Client: The target is enamine deaminase RidA from Hyphomicrobiales.

Target sequence: MTADFSSIIQRFGVGKRGSLAVVHQGTGYFACTPQAPYDGSLSAAEQTHQLLAKAEGRLAEIGSAKQGLIFCAIMLADMDDYAAMNEVWDEWVSDIAPPARACFQARLASPDMKVEMIMVAATGTV

Starting antibody Fv, numbered sequentially along each chain: VH: EVQLQQSGAELVRPGASVKLSCTASGFTLTYHAIHWVKQRPEQGLEWIGRILAIGDKIRYAPKFQDKATITADTSSNTAYLQLSSLTSEDTAVYYCTRFDVLGRQAKSYWGQGTTLTVSS VL: DIQMTQTTSSLSASLGDRVTISCRASQDIYKQLNWYQQKPDGTVKLLIYYASRLNSGVPSRFSGSGSGTDYSLTISNLEQEDIATYFCQQYVNSPRTFGGGTKVEIK

Structure prediction before any mutation:
């Protein structure tokens, strides 16, 4: 049983290494980083502000909003930044029912990056 | 046809309490934050606080922490603002409002306002 | 708390003028800024959200710009119906504070 994946997966911002987002069956998937070029002199809170601003743009692009978030994995380069990241996150979700969430330490792709998130969201097509 | 219908004007004495209501129609308030805003004559808008009924998430501006109590009743689809120990400084129009960013648009709805007069 | 400052409390302009209203935040608000119009009858309407995104049904003569701490609302061609008080509001942090307002009048 072979599906035509081009007819059932919508892709946004297709590049050589990956898509900025994909939507399948009313669900969107994307990763989000602070604003490139990454600035290691910014605090984790400042980088989280940048990241969440970009995430709102990505959510809008796929026909969603932060209210549509289902799941968020939060990766920190250093768990000592947990409280600072949460201060920003908690305010950002303070006016919504928040997604399911996990937060853990990971070595990120750049030494200047303190936070990265993976987001899964419901889209407005349903 | 989303609407926020607020309770009628109130005339109350100093020291009393009052409870203002804001009934939502066209949506259920359970999943949408309701904000309260104060406007005195010749003064700007002041954010009082917000409630999100799911999760009972309530936040107040520090200035209003000891003045205001915000509640919601999901069964009647109504949010409430209670103001205590009223003074002349509480004489104002009070608005309830909903604001959501929904992708490439925002939804902003304001109640008609409730005039509160505190007079001896 | 984030302080929002609109240094101009009122201004007068002629029909057809380009009007710019400024708003300054006490710290970075990452473009999470609304512009509201309050008509003399008290009616409040959202014009701009996220600093520069025009809300549905708002005339294209309105535009918003800015980043960091400095933001502005521009009316490119002032019309009679634009007589109102204009408020900025940040929504990055609670309390979601408003600027003091700028009243626009026709000369």
């Amino acid at each position: 049983m072979t599906a035509d994946f081009s007819s059932i997966i919508q892709r946004f911002g297709v590049g050589k290494r990956g898509s900025l987002a994909v939507v399948h069956q009313g669900t969107g998937y994307f990763a989000c980083t602070p604003q490139a070029p990454y600035d290691g002199s910014l605090s984790a809170a400042e980088q989280t502000h940048q990241l969440l601003a970009k995430a709102e743009g990505r959510l809008a692009e796929i026909g969603s909003a932060k209210q549509g978030l289902i799941f968020c994995a939060i990766m920190l380069a250093d768990m000592d930044d947990y409280a600072a990241m949460n201060e920003v996150w908690d305010e950002w979700v303070s006016d919504i029912a928040p997604p399911a969430r996990a937060c853990f330490q990971a070595r990120l792709a750049s030494p200047d990056m303190k936070v990265e998130m993976i987001m899964v969201a419901a889209t407005g097509t349903v | 046809e989303v609407q926020l219908q607020q309770s009628g004007a109130e005339l109350v004495r100093p020291g009393a309490s009052v409870k203002l209501s804001c009934t939502a129609s066209g949506f259920t308030l359970t999943y949408h934050a309701i904000h309260w805003v104060k406007q005195r004559p010749e003064q700007g808008l002041e954010w009082i606080g917000r409630i999100l009924a799911i999760g009972d998430k309530i936040r107040y501006a520090p200035k209003f922490q000891d003045k205001a109590t915000i509640t919601a009743d999901t069964s009647s689809n109504t949010a409430y603002l209670q103001l205590s120990s009223l003074t002349s400084e509480d004489t104002a129009v009070y608005y309830c409002t909903r604001f959501d960013v929904l992708g490439r648009q925002a939804k902003s709805y304001w109640g008609q306002g409730t005039t509160l007069t505190v007079s001896s | 708390d984030i302080q929002m400052t609109q240094t101009t409390s009122s201004l007068s302009a002629s029909l057809g003028d380009r009007v710019t209203i400024s708003c300054r935040a006490s710290q970075d608000i990452y473009k999470q800024l609304n512009w509201y119009q309050q008509k003399p009858d008290g009616t409040v309407k959202l014009l701009i959200y996220y600093a520069s995104r025009l809300n549905s049904g708002v005339p294209s003569r309105f535009s918003g710009s800015g980043s960091g701490t400095d933001y502005s609302l521009t009316i490119s061609n002032l019309e009679q119906e634009d007589i109102a008080t204009y408020f900025c509001q940040q929504y990055v942090n609670s309390p979601r504070t408003f600027g003091g307002g700028t009243k626009v009048e026709i000369k």

Consultant: All structures and binding effects discussed here are computed predictions, not measurements.

Client: The first step makes VH K107N, VL Q32F and VL Y50F. What happens?

Consultant: Predicted binding is much stronger. VL Q32 only grazes target E56, whereas F32 rests against A53, E56 and W92. VL F50 turns a marginal contact with target A53 into packing against A53 and E56. This helical surface seems to suit nonpolar rings, though no single mutation can be credited. VH 107 makes no lasting contact either way, and VH V101 gains a backbone hydrogen bond to target Q67. This becomes the template.

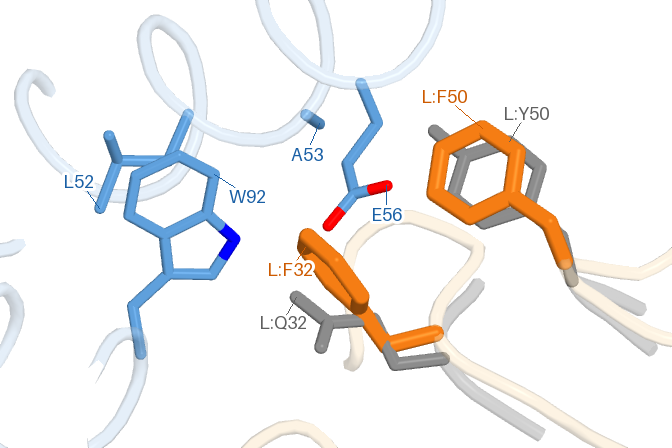
VL Q32F and Y50F near target A53, E56 and W92, with old side chains gray, new ones orange and target residues blue. In every panel, a dashed line is a polar contact in that particular model; some don't hold up in repeat predictions, and the text doesn't count them.

Client: What about VH G103T with VL Y30I?

Consultant: The pair is computed to be highly unfavorable, so the template stays. There, VH G103 hydrogen-bonds to target S64, backbone to backbone, and VL Y30 lies against target H49 and Q50. The variant cannot be placed reliably, leaving its contacts unknown.

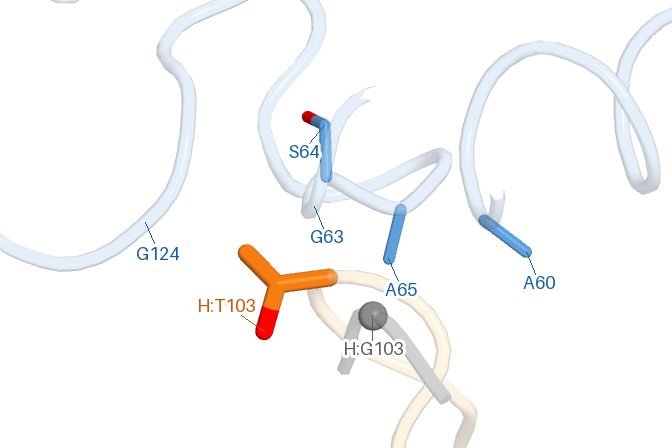
VH G103T overlaid on the template's pose, near target G63, S64 and A65.

Client: And VH L102Y, VH G103S and VL V92N?

Consultant: They are predicted to impair binding and are dropped. VH L102 skims target S64, A65 and Q67, while Y102 reaches V126. VH S103 keeps the bond to target S64 and adds packing against G63. VL N92 hydrogen-bonds to target H49, which valine only brushes. These apparent gains don't explain the result.

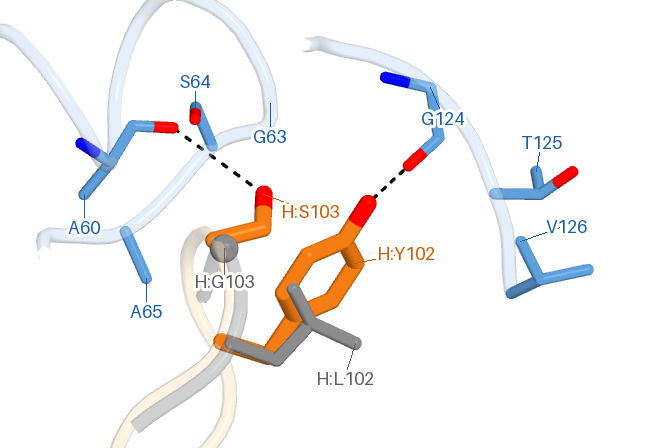
VH L102Y and G103S beside target G63, S64 and V126.

Client: How do VH F99Y and VL V92T fare?

Consultant: Predicted binding is weaker than the template's. VH 99 loses its faint contact with target D95, and VH R104 comes off target A60. VL T92, like valine, hardly reaches target H49 and E91, so neither added hydroxyl appears to find a partner.

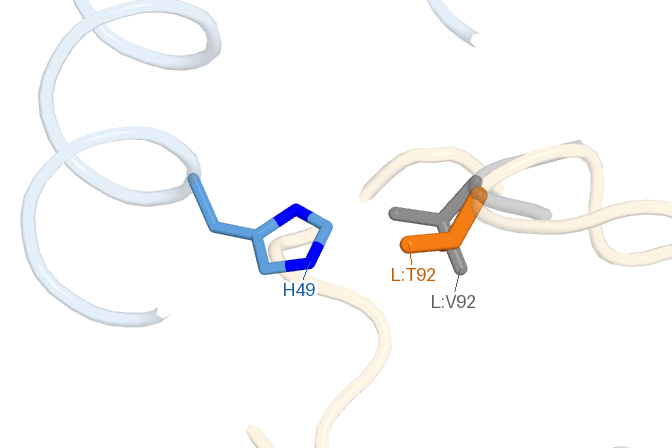
VL V92T next to target H49.

Client: What if VL F50Y is combined with VL S94T?

Consultant: That is predicted to impair binding severely. In the template, VL F50 covers target A53 and E56, and VL S94 hydrogen-bonds to target E91 through both backbone and side chain. With no dependable model of the variant complex, neither small change can be singled out.

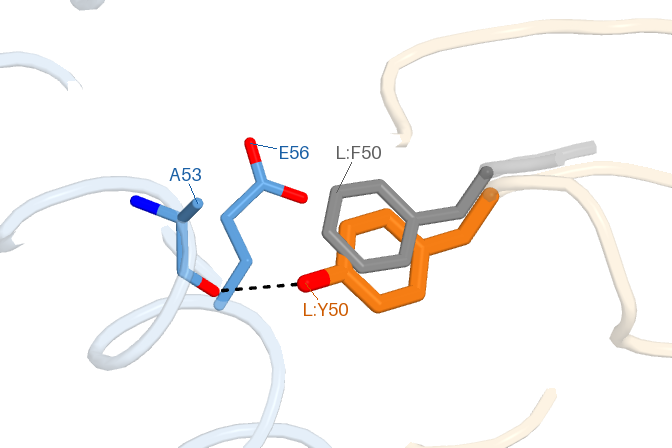
VL F50Y with target A53 and E56.

Client: And VL Y30R with VL S94N?

Consultant: Predicted binding is far weaker. A flexible, charged side chain replaces the ring lying on target H49 and Q50, and a longer amide replaces the hydroxyl bonded to target E91. Where they settle is too uncertain to say.

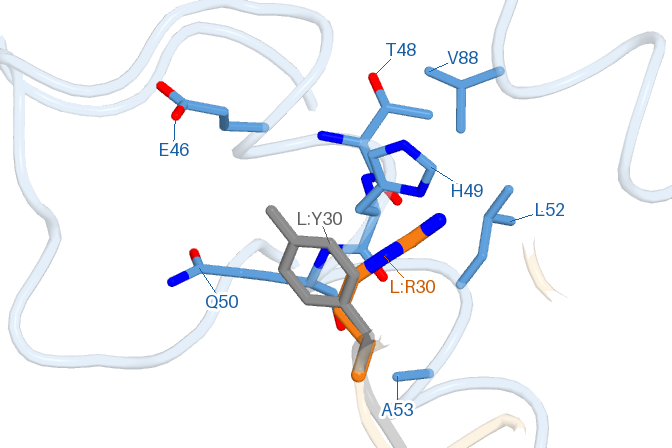
VL Y30R superimposed on the template's pose, near target E46, H49 and Q50.

Client: The next step makes VH R104S, VL F32K and VL F50Y.

Consultant: It is computed to be very unfavorable. VL K32 forms a salt bridge with target E56 but gives up the ring's packing against A53, E56 and W92. VL Y50 retains only a glancing contact with target A53, and VH S104 loses arginine's contact with target A60. One charge pair apparently cannot replace that much packing.

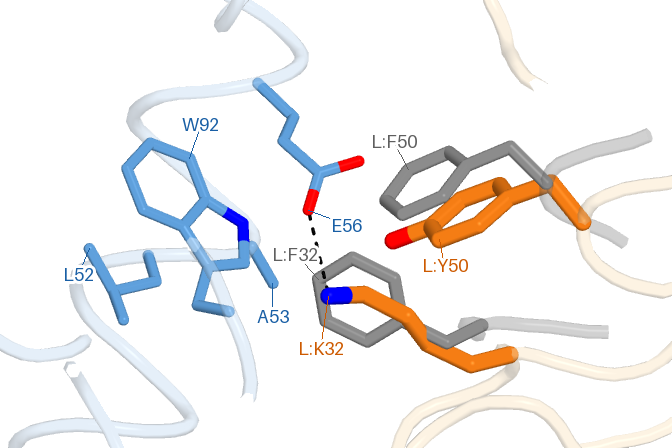
VL F32K and F50Y facing target A53, E56 and W92.

Client: What do VH L102I and VL S94T do?

Consultant: They weaken predicted binding. VH I102 sits more firmly on target A65 than leucine does, and VL T94 keeps both hydrogen bonds to target E91. The cost may lie elsewhere: VH V101 loses its bond to target Q67, VL F32 leaves target W92, and VL F50 leaves target E56.

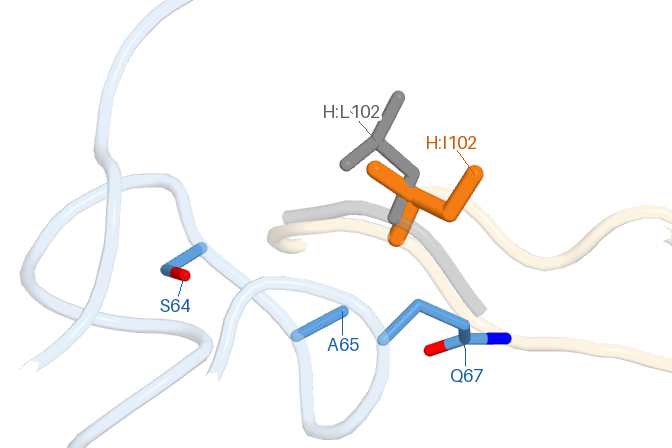
VH L102I alongside target S64, A65 and Q67.

Client: How about Y30M, F50P and N93V, all in VL?

Consultant: These are predicted to impair binding greatly. They remove two rings that lie against the target helix, at H49 and Q50 and at A53 and E56, while VL N93 has only slight contacts to lose. Proline might also distort its loop, but there is no trustworthy pose to show the cause.

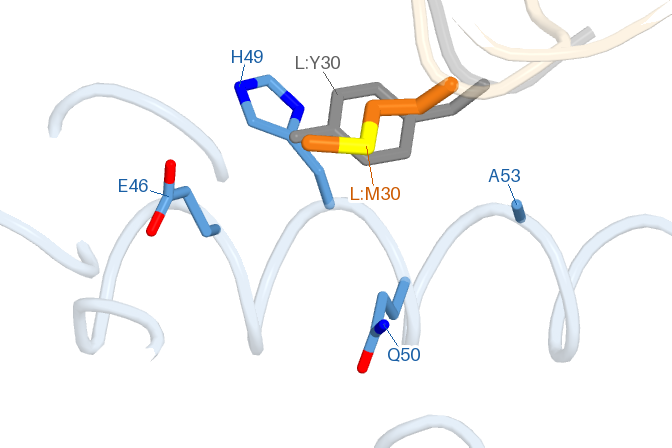
VL Y30M near target H49 and Q50.

Client: And VH G103A, VH R104S and VL F32Q?

Consultant: The combination is computed to be unfavorable. VH A103 touches target G63 and S64 but lacks glycine's backbone hydrogen bond. VH S104 no longer reaches target A60, and VL Q32 merely skims target E56 and W92. That again suggests a ring suits VL 32, although the effects are mixed together.

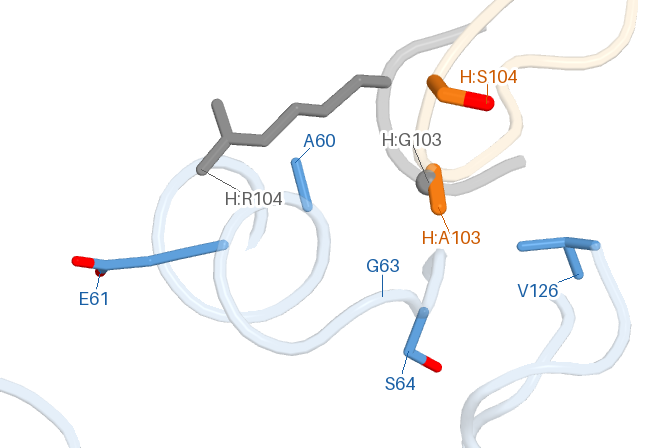
VH G103A and R104S by target A60, G63 and S64.

Client: What follows from VH A33V, VH K57R and VL N93T?

Consultant: Much weaker predicted binding. VH K57 hydrogen-bonds to the target backbone at V93 and I96 and leans on S94; arginine keeps only the V93 bond and lies against P98. Its broader tip may fit this loop less well. VH 33 still meets target D95, but VL 93 loses its light touch on target H49, and VH R104 leaves target A60.

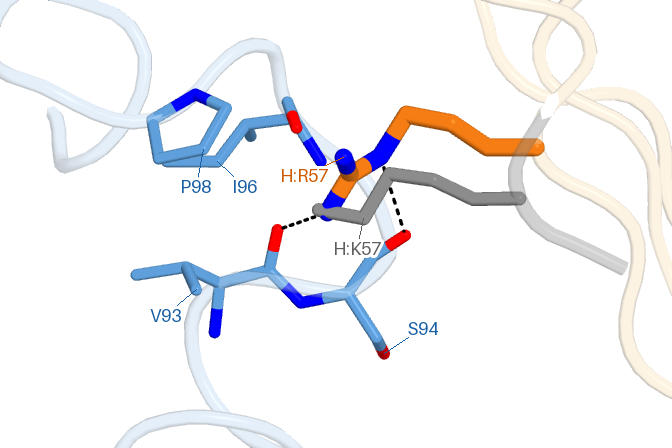
VH K57R among target V93, S94, I96 and P98.

Client: Next, VH G103N with VL R96F?

Consultant: This step is computed to be strongly unfavorable. VL F96 removes a positive charge near target K66, but also the salt bridge to D95, and it scarcely reaches E91. VH N103 trades the backbone bond to target S64 for contact with T125. VH L102 gains packing against target Q67, which seems too little to offset the lost polar interactions.

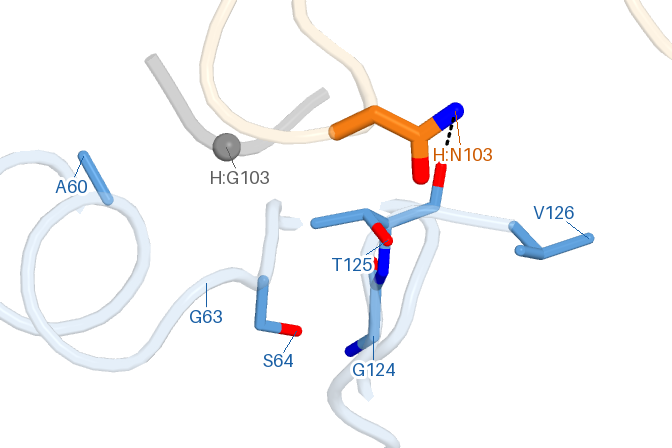
VH G103N near target S64 and T125.

Client: What about VH A33L, VH L102M and VL S94V?

Consultant: Predicted binding is considerably weaker. VL V94 loses both hydrogen bonds to target E91, VH L52 leaves target D95 and I96, and VH K57 loses its bond to target V93. There are gains: VH L33 adds target S94, VH M102 settles on target Q67, VH D100 meets target D95, and VL R96 pairs with target E91. The bulkier VH 33 may be displacing its neighbors from the target loop.

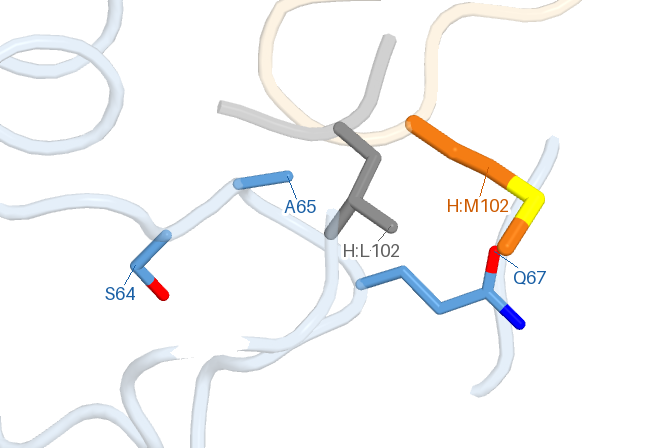
VH L102M beside target S64, A65 and Q67.

Client: And VH R59K with VH G103E?

Consultant: They are predicted to impair binding sharply. Lysine keeps the charge at VH 59 but not the salt bridge to target E91, perhaps lacking arginine's reach. VH E103 contacts target G124 instead of bonding to S64. The antibody shifts position, and VH V101 loses its bond to target Q67.

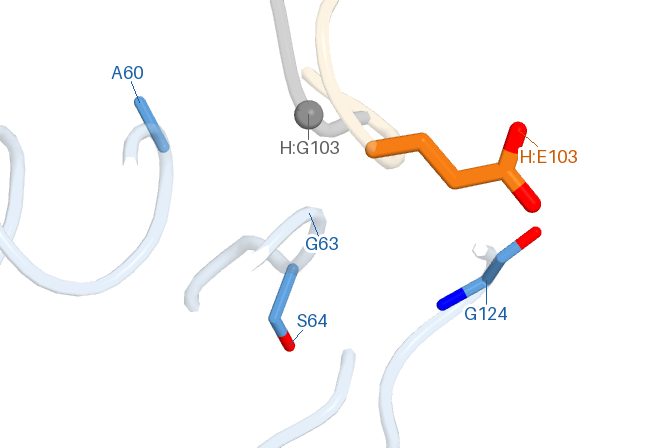
VH G103E with target S64 and G124.

Client: How do VH R50H and VL V92L fare?

Consultant: They are predicted to improve binding, and both enter the template. VL L92 packs against target H49, which the shorter valine hardly reaches. VH H50 stays against target S94 and D95 without arginine's hydrogen bond to the S94 backbone, and VH R104 leaves target A60. Leucine's extra reach is a plausible reason, but neither mutation is tested alone.

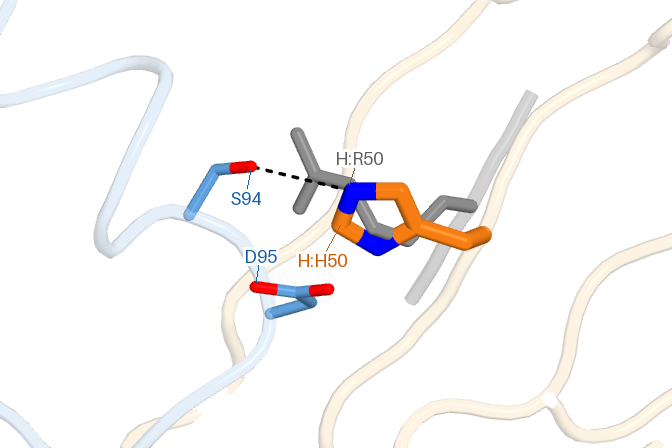
VH R50H next to target S94 and D95.

Client: What about VH R59L, VH V101A and VL Y30R?

Consultant: Against the new template, predicted binding is far weaker. Leucine cannot form VH R59's salt bridge with target E91, and VL 30 loses the ring covering target H49 and Q50. VH V101 bonds to target Q67 through its backbone, which alanine could in principle preserve, but no reliable arrangement emerges.

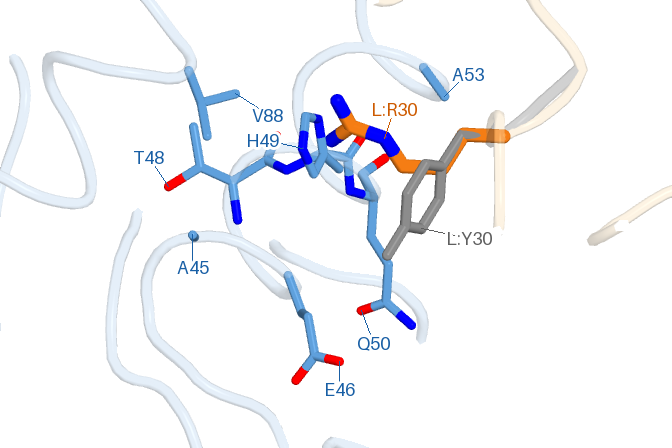
VL Y30R laid over the template's pose, near target E46, H49 and Q50.

Client: Which design comes out best overall?

Consultant: The template carrying VH R50H and K107N with VL Q32F, Y50F and V92L. Its interface is modelled with confidence, and predicted binding is much stronger than at the start.

Final sequence: VH: EVQLQQSGAELVRPGASVKLSCTASGFTLTYHAIHWVKQRPEQGLEWIGHILAIGDKIRYAPKFQDKATITADTSSNTAYLQLSSLTSEDTAVYYCTRFDVLGRQANSYWGQGTTLTVSS VL: DIQMTQTTSSLSASLGDRVTISCRASQDIYKFLNWYQQKPDGTVKLLIYFASRLNSGVPSRFSGSGSGTDYSLTISNLEQEDIATYFCQQYLNSPRTFGGGTKVEIK

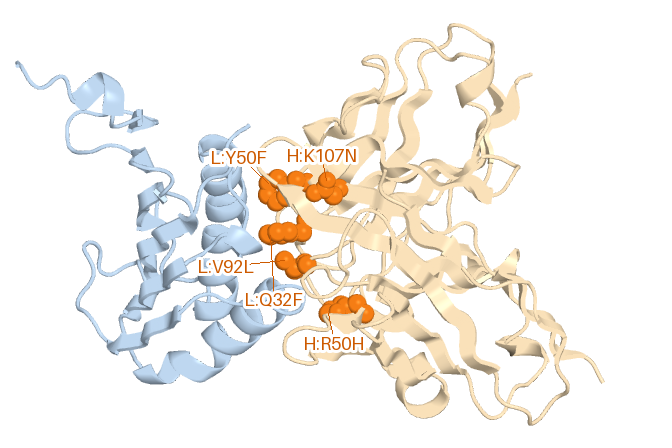
The whole final complex, with the target pale blue, the binder pale orange and side chains that differ from the start as orange spheres.

Client: So what does this target want from a binder?

Consultant: Along the target helices, the predictions favor aromatic and nonpolar packing: VL Y30 on H49 and Q50, VL F32 on A53, E56 and W92, VL F50 on A53 and E56, and VL L92 on H49.

Around target E91 to I96, they favor precisely placed polar groups. VH R59 and VL S94 engage target E91, VL R96 pairs with target D95, and VH K57 bonds to the target backbone, while VH A33, H50 and L52 pack against the loop. At target Q67 and S64, they favor backbone hydrogen bonds from VH V101 and G103, respectively.

They argue against removing the VL rings, giving up either salt bridge, enlarging VH A33, or replacing VH G103 or VL S94, even when new contacts appear. Because every step combines mutations, these single-position preferences remain inferences.